# A helical minibinder against an archaeal PadR domain

The binder covers a mostly helical surface, greasy with charged edges, on the N-terminal domain-containing PadR transcription regulator from a Candidatus Bathyarchaeota archaeon. All structures and binding effects here are predictions from computer-built interfaces, not measurements.

Target: MASVGAAGNSGVSKMKREFIERIVTSFLDVIVMAHFRDKSFSGYDVLTFVQKQHGLLLSPGTVYSRLYSMEREGLIKLVARRGKKRVYRLTDLGRLMVDVATSMDEIKAFIIKIFEQ

Starting binder: MSKIEKKAARFALQLYIRRLRAIQEIVQEADDDDDDEAFEEIKEAAKELLAEFEERLREFEERYDDD

Predicted complex (target, then binder):
């Protein structure tokens, strides 16, 4: 636990950050597909992007597991390997799906509400 | 609407329904530990969106079944 005395709100801030992280992680597939819509990417690229854009340090296992699921669902496809590094791109289905998903203003407003708390 | 476009739209609705259900569980766990009005607002917003998206999926599937 962070220092209780110096940060009486540290425990609360930590819980809020953890809550926000879980919410962002829940939308990770849409976030990844929107950012990488037209370019190839790896799990490392996802980790770096999420850290830079949302200040979140997701575990590599979380990211790799989500990418594996997205591949099985046909949203992304493997286009290269560099050793054990997997490089992906969106499929046609993935691009169409993310275009539909990001056109839903209700979700955009919901996400904004969460981050404005 | 083409076949792949119908599939993409259905997938987007199904994805958001699954994610909103997961968020409901996350908010439920946080609400049990904290009584923050921000969590209540998020809880209600997620509930409303889930109901809306479930309705939209139901309507979408009715149109698809007619094809």
């Amino acid at each position: 636990m962070a220092s209780v005395g110096a940060a009486g709100n540290s425990g609360v801030s930590k819980m809020k950050r953890e809550f926000i992280e879980r919410i962002v992680t829940s939308f990770l597939d849409v976030i990844v597909m929107a950012h990488f819509r037209d370019k190839s990417f790896s799990g490392y690229d996802v980790l770096t992007f999420v850290q830079k854009q949302h200040g979140l340090l997701l575990s590599p296992g979380t990211v790799y597991s989500r990418l594996y699921s997205m591949e099985r669902e046909g949203l992304i496809k493997l286009v290269a390997r560099r050793g054990k590094k997997r490089v992906y791109r969106l499929t046609d289905l993935g691009r169409l799906m993310v275009d539909v998903a990001t056109s839903m203003d209700e979700i955009k407003a919901f996400i904004i509400k969460i981050f404005e708390q | 609407m083409s076949k792949i476009e119908k599939k993409a739209a259905r997938f987007a609705l199904q994805l958001y329904i699954r994610r909103l259900r997961a968020i409901q569980e996350i908010v439920q766990e946080a609400d049990d530990d904290d009584d923050d009005e921000a969590f209540e607002e998020i809880k209600e917003a997620a509930k409303e969106l889930l109901a809306e998206f479930e309705e939209r999926l139901r309507e979408f599937e009715e149109r698809y079944d007619d094809d």

The binder's first helix runs from the target's Leu93 past Phe27 to Phe19, and its second returns along the target's Phe110 and Glu106. Mutations are always in the binder. Each round is compared with the reference, the best design so far.

## Round 1: I4V + F11I + V27A + R56A

Ile4 and Phe11 cover the target's patch around Leu93 and Leu75, Val27 meets its Phe19, and Arg56 pairs with its Glu106. Judged against the reference, the set confers diminished predicted binding. Val4 keeps only Leu96, Ile11 trades Glu73 for Leu93, and the salt bridge disappears. Thinner packing and the lost charge pair may both contribute.

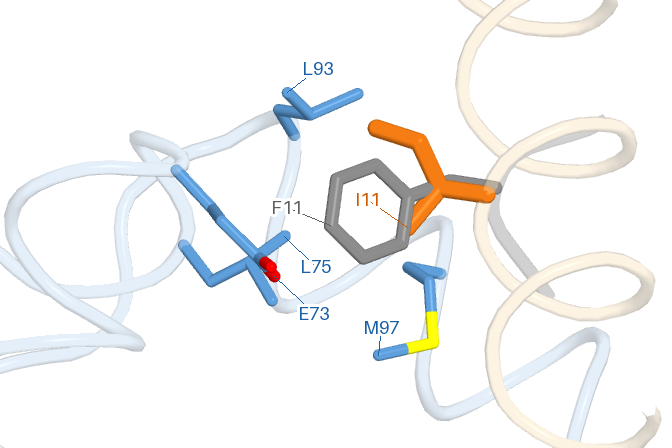
F11I near Glu73, Leu75, Leu93 and Met97, with the old side chain gray, the new one orange and target residues blue. In every panel, a dashed line is a polar contact in that particular model; the text counts only contacts that most of the models share.

## Round 2: A8T + R18N + I26M + E29Q

Ala8 sits against the target's Leu96 and Met97, and Ile26 against its Phe19 and Arg22. Arg18 and Glu29 pair with its Glu73 and Arg22. For this binder, the mutations greatly hinder predicted binding, and no reliable placement emerges. Both salt bridges are forfeited, and branched threonine may crowd alanine's spot.

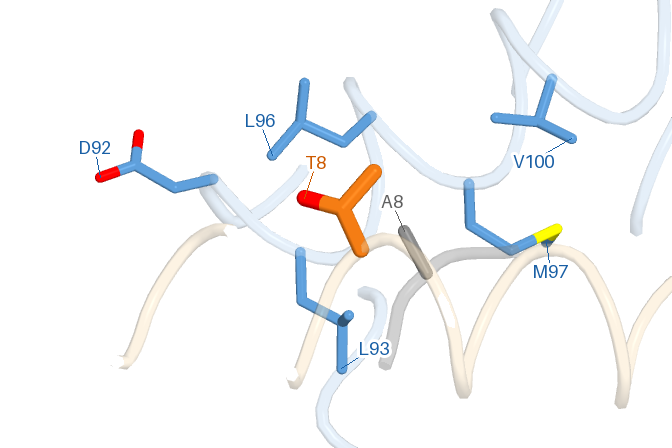
A8T laid onto the earlier pose, near the target's Leu93, Leu96 and Met97.

## Round 3: A9F + Y16V + E29Y + I42G

Ala9 grazes the target's Val100, and Glu29 pairs with its Arg22. Tyr16 nestles among target residues Phe27, Val30, Met104 and Ile107, hydrogen-bonding to the Ala101 backbone, while Ile42 meets Phe19, Phe110 and Ile114. What this does to modelled binding is weaken it severely, leaving the pose uncertain. Valine cannot reach as tyrosine does, and glycine probably costs both packing and helix stability.

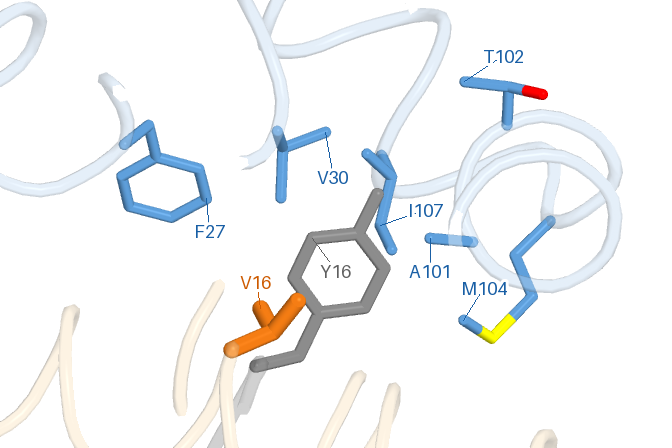
Y16V among the target's Phe27, Val30, Ala101, Met104 and Ile107.

## Round 4: R19Y + E29R

Arg19 hydrogen-bonds to the target's Ser26 backbone and pairs with its Asp29, though close to the positive Arg66. Glu29 pairs with the target's Arg22. Against the reference, predicted binding is greatly diminished, with no convincing complex. Arginine at 29 would turn attraction into repulsion, and tyrosine may fit poorly at 19.

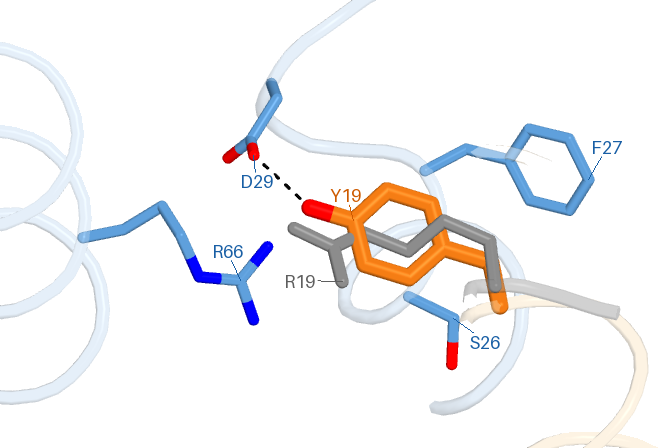
R19Y beside the target's Ser26, Phe27, Asp29 and Arg66.

## Round 5: F11A + A12Y + D34I + L49N

Phe11 and Ala12 flank the target's Met97, Asp34 touches its Met15, and Leu49 lies on its Glu106 and Phe110. These mutations hinder predicted binding badly, and the binder finds no dependable position. Tyrosine probably overfills the space at 12, while Ala11 and Asn49 give up hydrophobic surface.

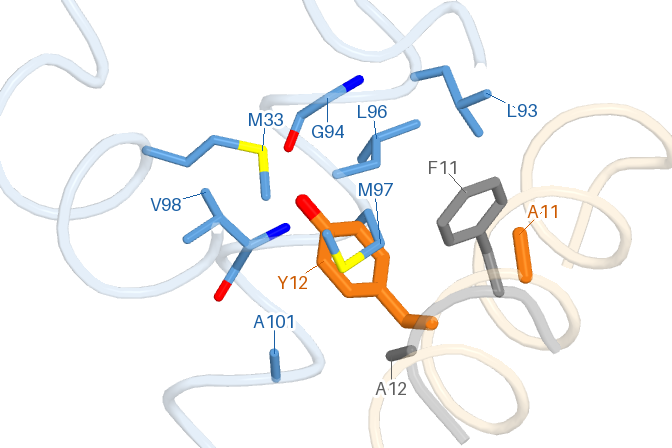
A12Y + F11A laid onto the earlier pose, near the target's Leu93, Met97 and Ala101.

## Round 6: I4L + E5Y + I26Q + E52N

Ile4 contacts the target's Asp92, Leu93 and Leu96, the last also brushed by Glu5. Ile26 rests on its Phe19 and Arg22, and Glu52 sits near its like-charged Glu106. The predicted effect is to weaken binding sharply, with no settled pose. Polar glutamine against Phe19 is one plausible cause, and any relief of repulsion at 52 is insufficient.

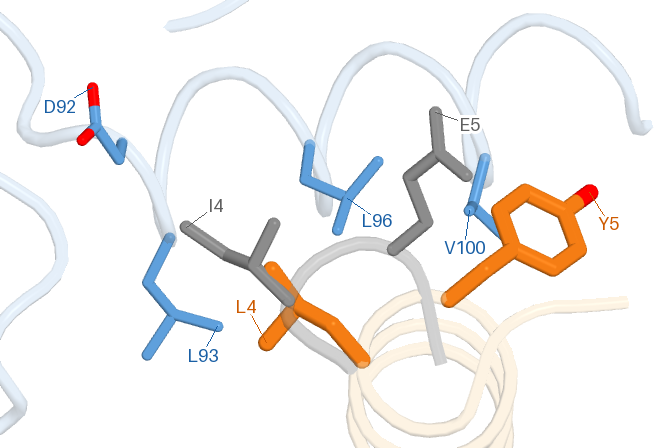
I4L + E5Y by the target's Asp92, Leu93, Leu96 and Val100.

## Round 7: F11M + L15F + R19Q + E41D

Phe11 touches the target's Glu73, Leu75 and Met97, and Leu15 its Asp29 and Met97. Arg19 engages its Ser26 and Asp29 near Arg66, while Glu41 skims its Gln117. Judged against the reference, the set confers improved predicted binding and is carried forward.

Phe15 now also reaches the target's Phe27 and Val30, Met11 settles on Leu75 and Leu93, and Asp41 grazes Lys113. Gln19 stays on Ser26, shedding the hydrogen bond, the salt bridge and the repulsion. Fuller hydrophobic packing may outweigh the lost polar bonds, though no mutation is isolated.

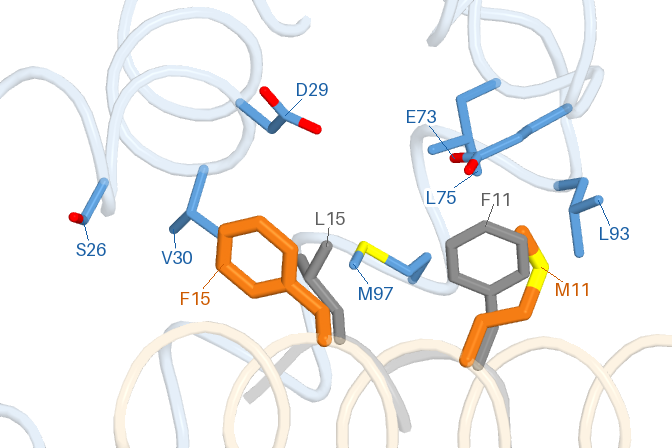
L15F + F11M against the target's Asp29, Val30, Leu75, Leu93 and Met97.

## Round 8: R18Y + F53L

Arg18 now has no lasting target contact, and Phe53 presses on the target's Met104, Glu106 and Ile107. For this binder, the pair helps predicted binding and joins the reference. Tyr18 makes no stable contact either, and Leu53 only skims its neighbours. Elsewhere, binder Ile23 shifts from the target's Phe27 to Phe19, and Asp36 finds its Val12. The helices may seat better, but the contacts do not explain the gain.

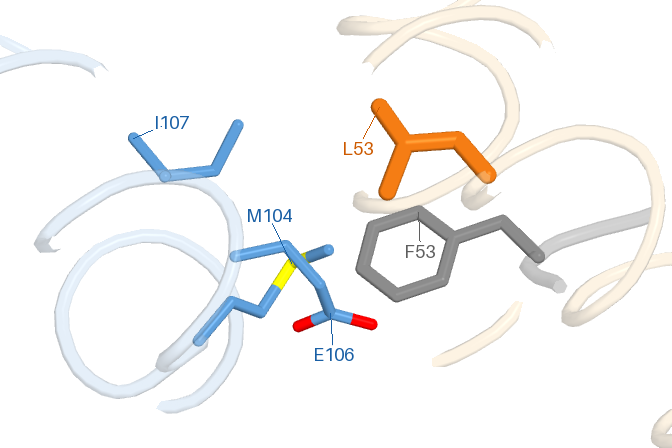
F53L beside the target's Met104, Glu106 and Ile107.

## Round 9: I26L + L53F

Ile26 leans on the target's Arg22, and Leu53 lightly touches its Met104, Glu106 and Ile107. What the pair does to computed binding is weaken it. Phe53 restores the earlier packing and reverses the shifts elsewhere, while Leu26 adds the target's Phe19. Closer contact is evidently not enough, and either mutation could be responsible.

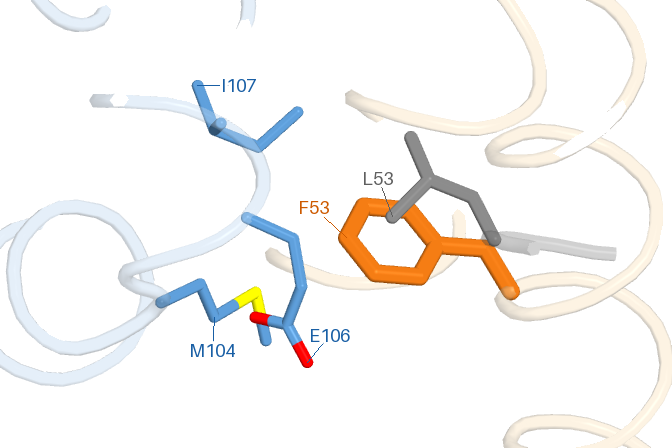
L53F next to the target's Met104, Glu106 and Ile107.

## Round 10: D36H + R56M

Asp36 touches the target's Val12, while Arg56 lies against its Met104 and pairs with its Glu106. Relative to the reference, predicted binding is much diminished. His36 loses steady contact, and Met56 only grazes the target. As with alanine in round 1, the lost salt bridge is a likely contributor, though neither replacement comes alone.

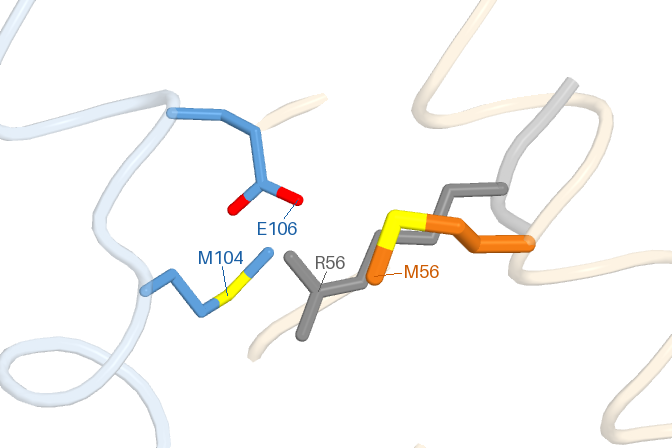
R56M near the target's Met104 and Glu106.

## Round 11: Y16E + I23L + D34N + L53Y

Tyr16 occupies the target's pocket by Ala101, and Ile23 meets the target's Phe19, Ile23 and Ser26. Asp34 touches its Met15, and Leu53 skims its Met104 region. The set strongly hinders predicted binding, with no credible docking. Burying glutamate in a hydrophobic pocket is the most obvious liability.

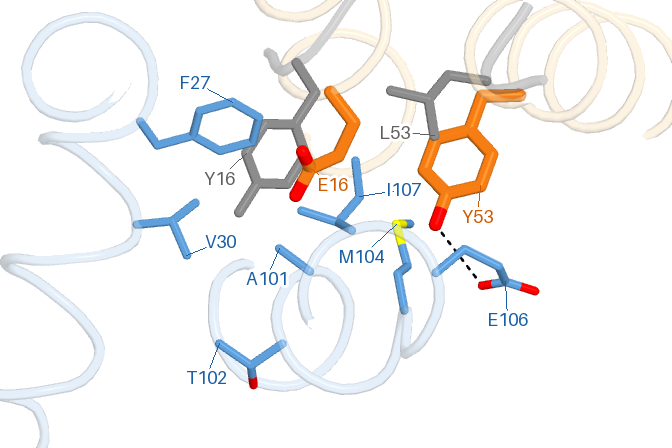
Y16E + L53Y around the target's Phe27, Ala101, Met104 and Ile107.

## Round 12: K7F + M11Y + Y16M + E37Y

Lys7 and Met11 share the target's Leu93, Tyr16 bonds to its Ala101 backbone, and Glu37 has no regular partner. The mutations weaken modelled binding greatly and leave the pose unresolved. Methionine is hydrophobic but lacks tyrosine's ring and hydroxyl, and new aromatics at 7 and 11 may crowd each other.

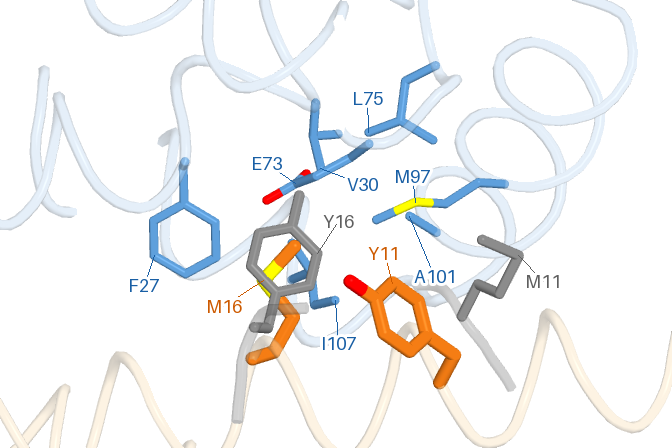
Y16M + M11Y near the target's Phe27, Leu75, Met97 and Ala101.

## Round 13: I4V + A12L

Ile4 lies on the target's Leu93 and Leu96, and Ala12 tucks against its Met97, Val100 and Ala101. Judged against the reference, the pair confers far poorer predicted binding, without a trustworthy pose. Val4 still allowed docking in round 1, so suspicion falls on Leu12, which, like tyrosine, probably props the helices apart.

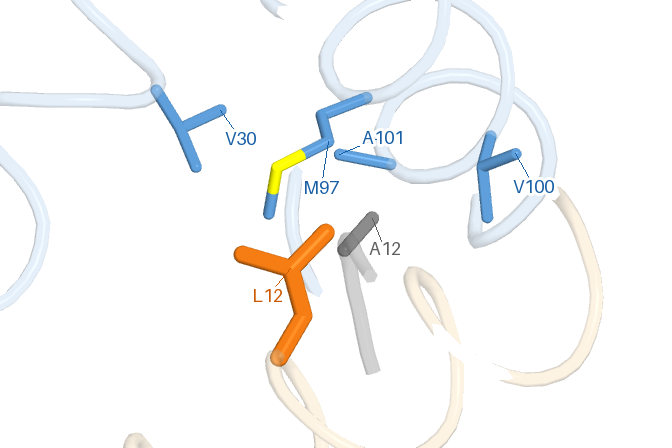
A12L facing the target's Val30, Met97, Val100 and Ala101.

## Round 14: Y16F + Q19R + D34S + E52R

Tyr16 bonds to the target's Ala101, Gln19 rests on its Ser26 and Phe27, Asp34 touches its Met15, and Glu52 brushes its Glu106. For this binder, the set hinders predicted binding heavily. Phe16 stays in the pocket but loses the hydrogen bond and Met104. Arg19 regains its polar bonds along with the Arg66 repulsion, while Ser34 and Arg52 make only glancing contact. The missing hydroxyl and the returning repulsion are both plausible costs.

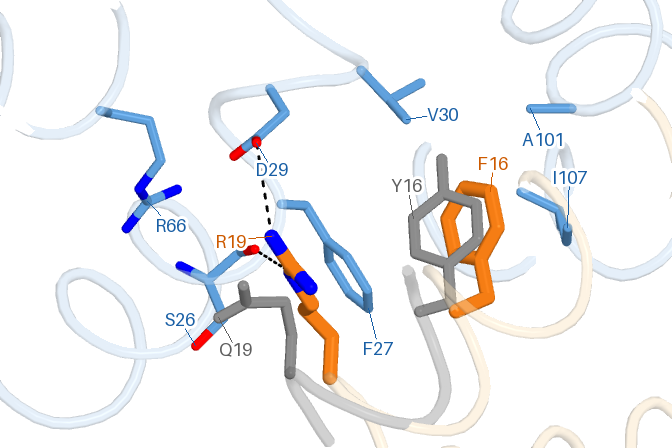
Y16F + Q19R among the target's Ser26, Phe27, Asp29, Arg66 and Ala101.

## Round 15: A9T + D34S

Ala9 contacts the target's Val100, and Asp34, in the binder's loop, its Met15. What the pair does to predicted binding is strengthen it, and both are kept. Thr9 only brushes Val100, and Ser34 holds Met15. Binder Leu20 and Ile23 now reach the target's Phe110, with Ile23 also moving from Phe19 to Phe27, so the benefit may be indirect. Ser34 is thus unlikely to explain round 14 by itself.

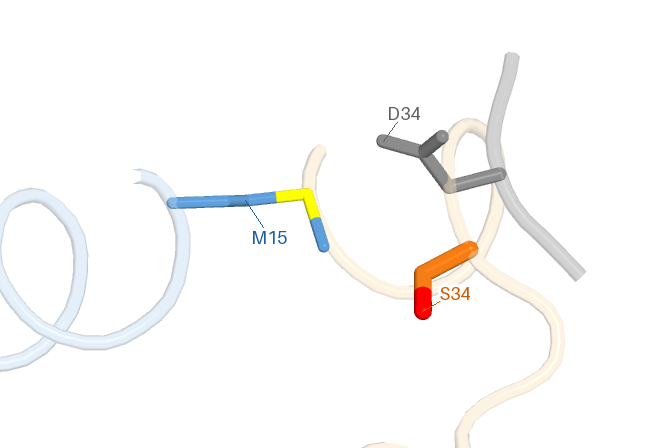
D34S beside the target's Met15.

## Round 16: I26V + E29V + E37D + E52Y

Ile26 meets the target's Phe19 and Arg22, Glu29 pairs with that arginine, Glu37 is free, and Glu52 lies near the target's Glu106. Against the reference, predicted binding is diminished. Tyr52 settles on Glu106 and Asp37 stays free, but Val26 loses Phe19, Val29 loses the salt bridge, and binder Leu20 and Ile23 leave Phe110. These losses probably outweigh any relief of repulsion.

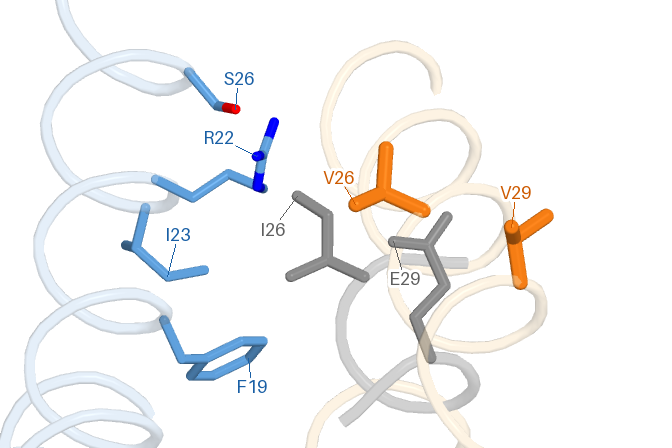
I26V + E29V by the target's Phe19, Arg22, Ile23 and Ser26.

## Round 17: I26L + A38D

Ile26 rests on the target's Phe19 and Arg22, and Ala38 on its Gln117. The pair hinders predicted binding. Asp38 gains a salt bridge to the target's Lys16, but Leu26 loses Phe19, and binder Leu20 and Ile23 again leave Phe110. An exposed charge pair may be poor compensation for that packing.

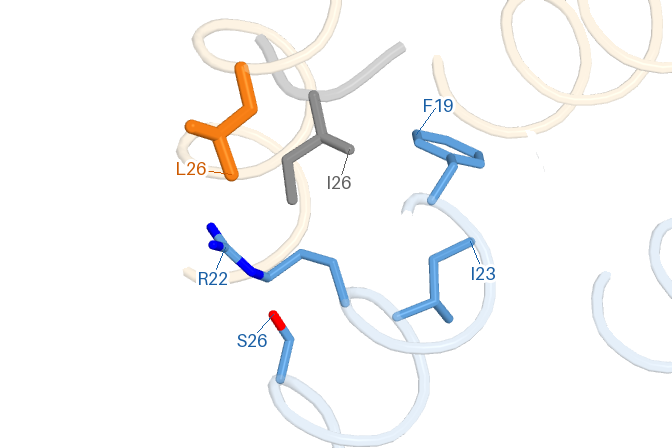
I26L near the target's Phe19, Arg22, Ile23 and Ser26.

## The final design

The best design comes from round 15 and carries A9T + F11M + L15F + R18Y + R19Q + D34S + E41D + F53L. It has a confidently modelled interface and is predicted to bind far better than the start.

Final binder: MSKIEKKATRMALQFYIYQLRAIQEIVQEADDDSDDEAFEDIKEAAKELLAELEERLREFEERYDDD

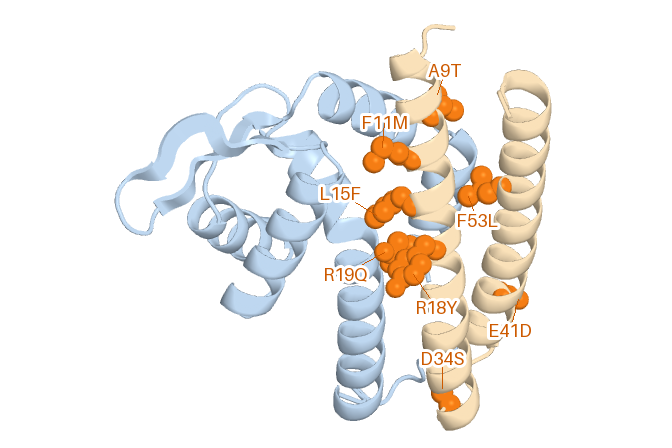
The final complex, with the target pale blue, the binder pale orange and side chains that differ from the start as orange spheres.

## What this target wants

The predictions favor a hydrophobic binder face with carefully sized side chains, although mutations always come in groups, so individual preferences are inferred. Position 16 appears to need tyrosine, combining pocket packing with a hydrogen bond to the target's Ala101 backbone. Alanine suits the close approaches at 8 and 12. The favored neighbours are methionine at 11, phenylalanine at 15 against the target's Phe27 and Val30, and neutral glutamine at 19.

Binder Leu20, Ile23, Ile42 and Leu49 cover the target's Phe110, and Ile26 covers its Phe19. Every set replacing Ile26 fares worse, while leucine suffices at 53. At the edges, the models favor keeping binder Glu29 opposite the target's Arg22 and binder Arg56 opposite its Glu106. They disfavor bulk at 12, any tested replacement of Tyr16, polar or tiny residues on the hydrophobic face, and positive charge facing the target's arginines.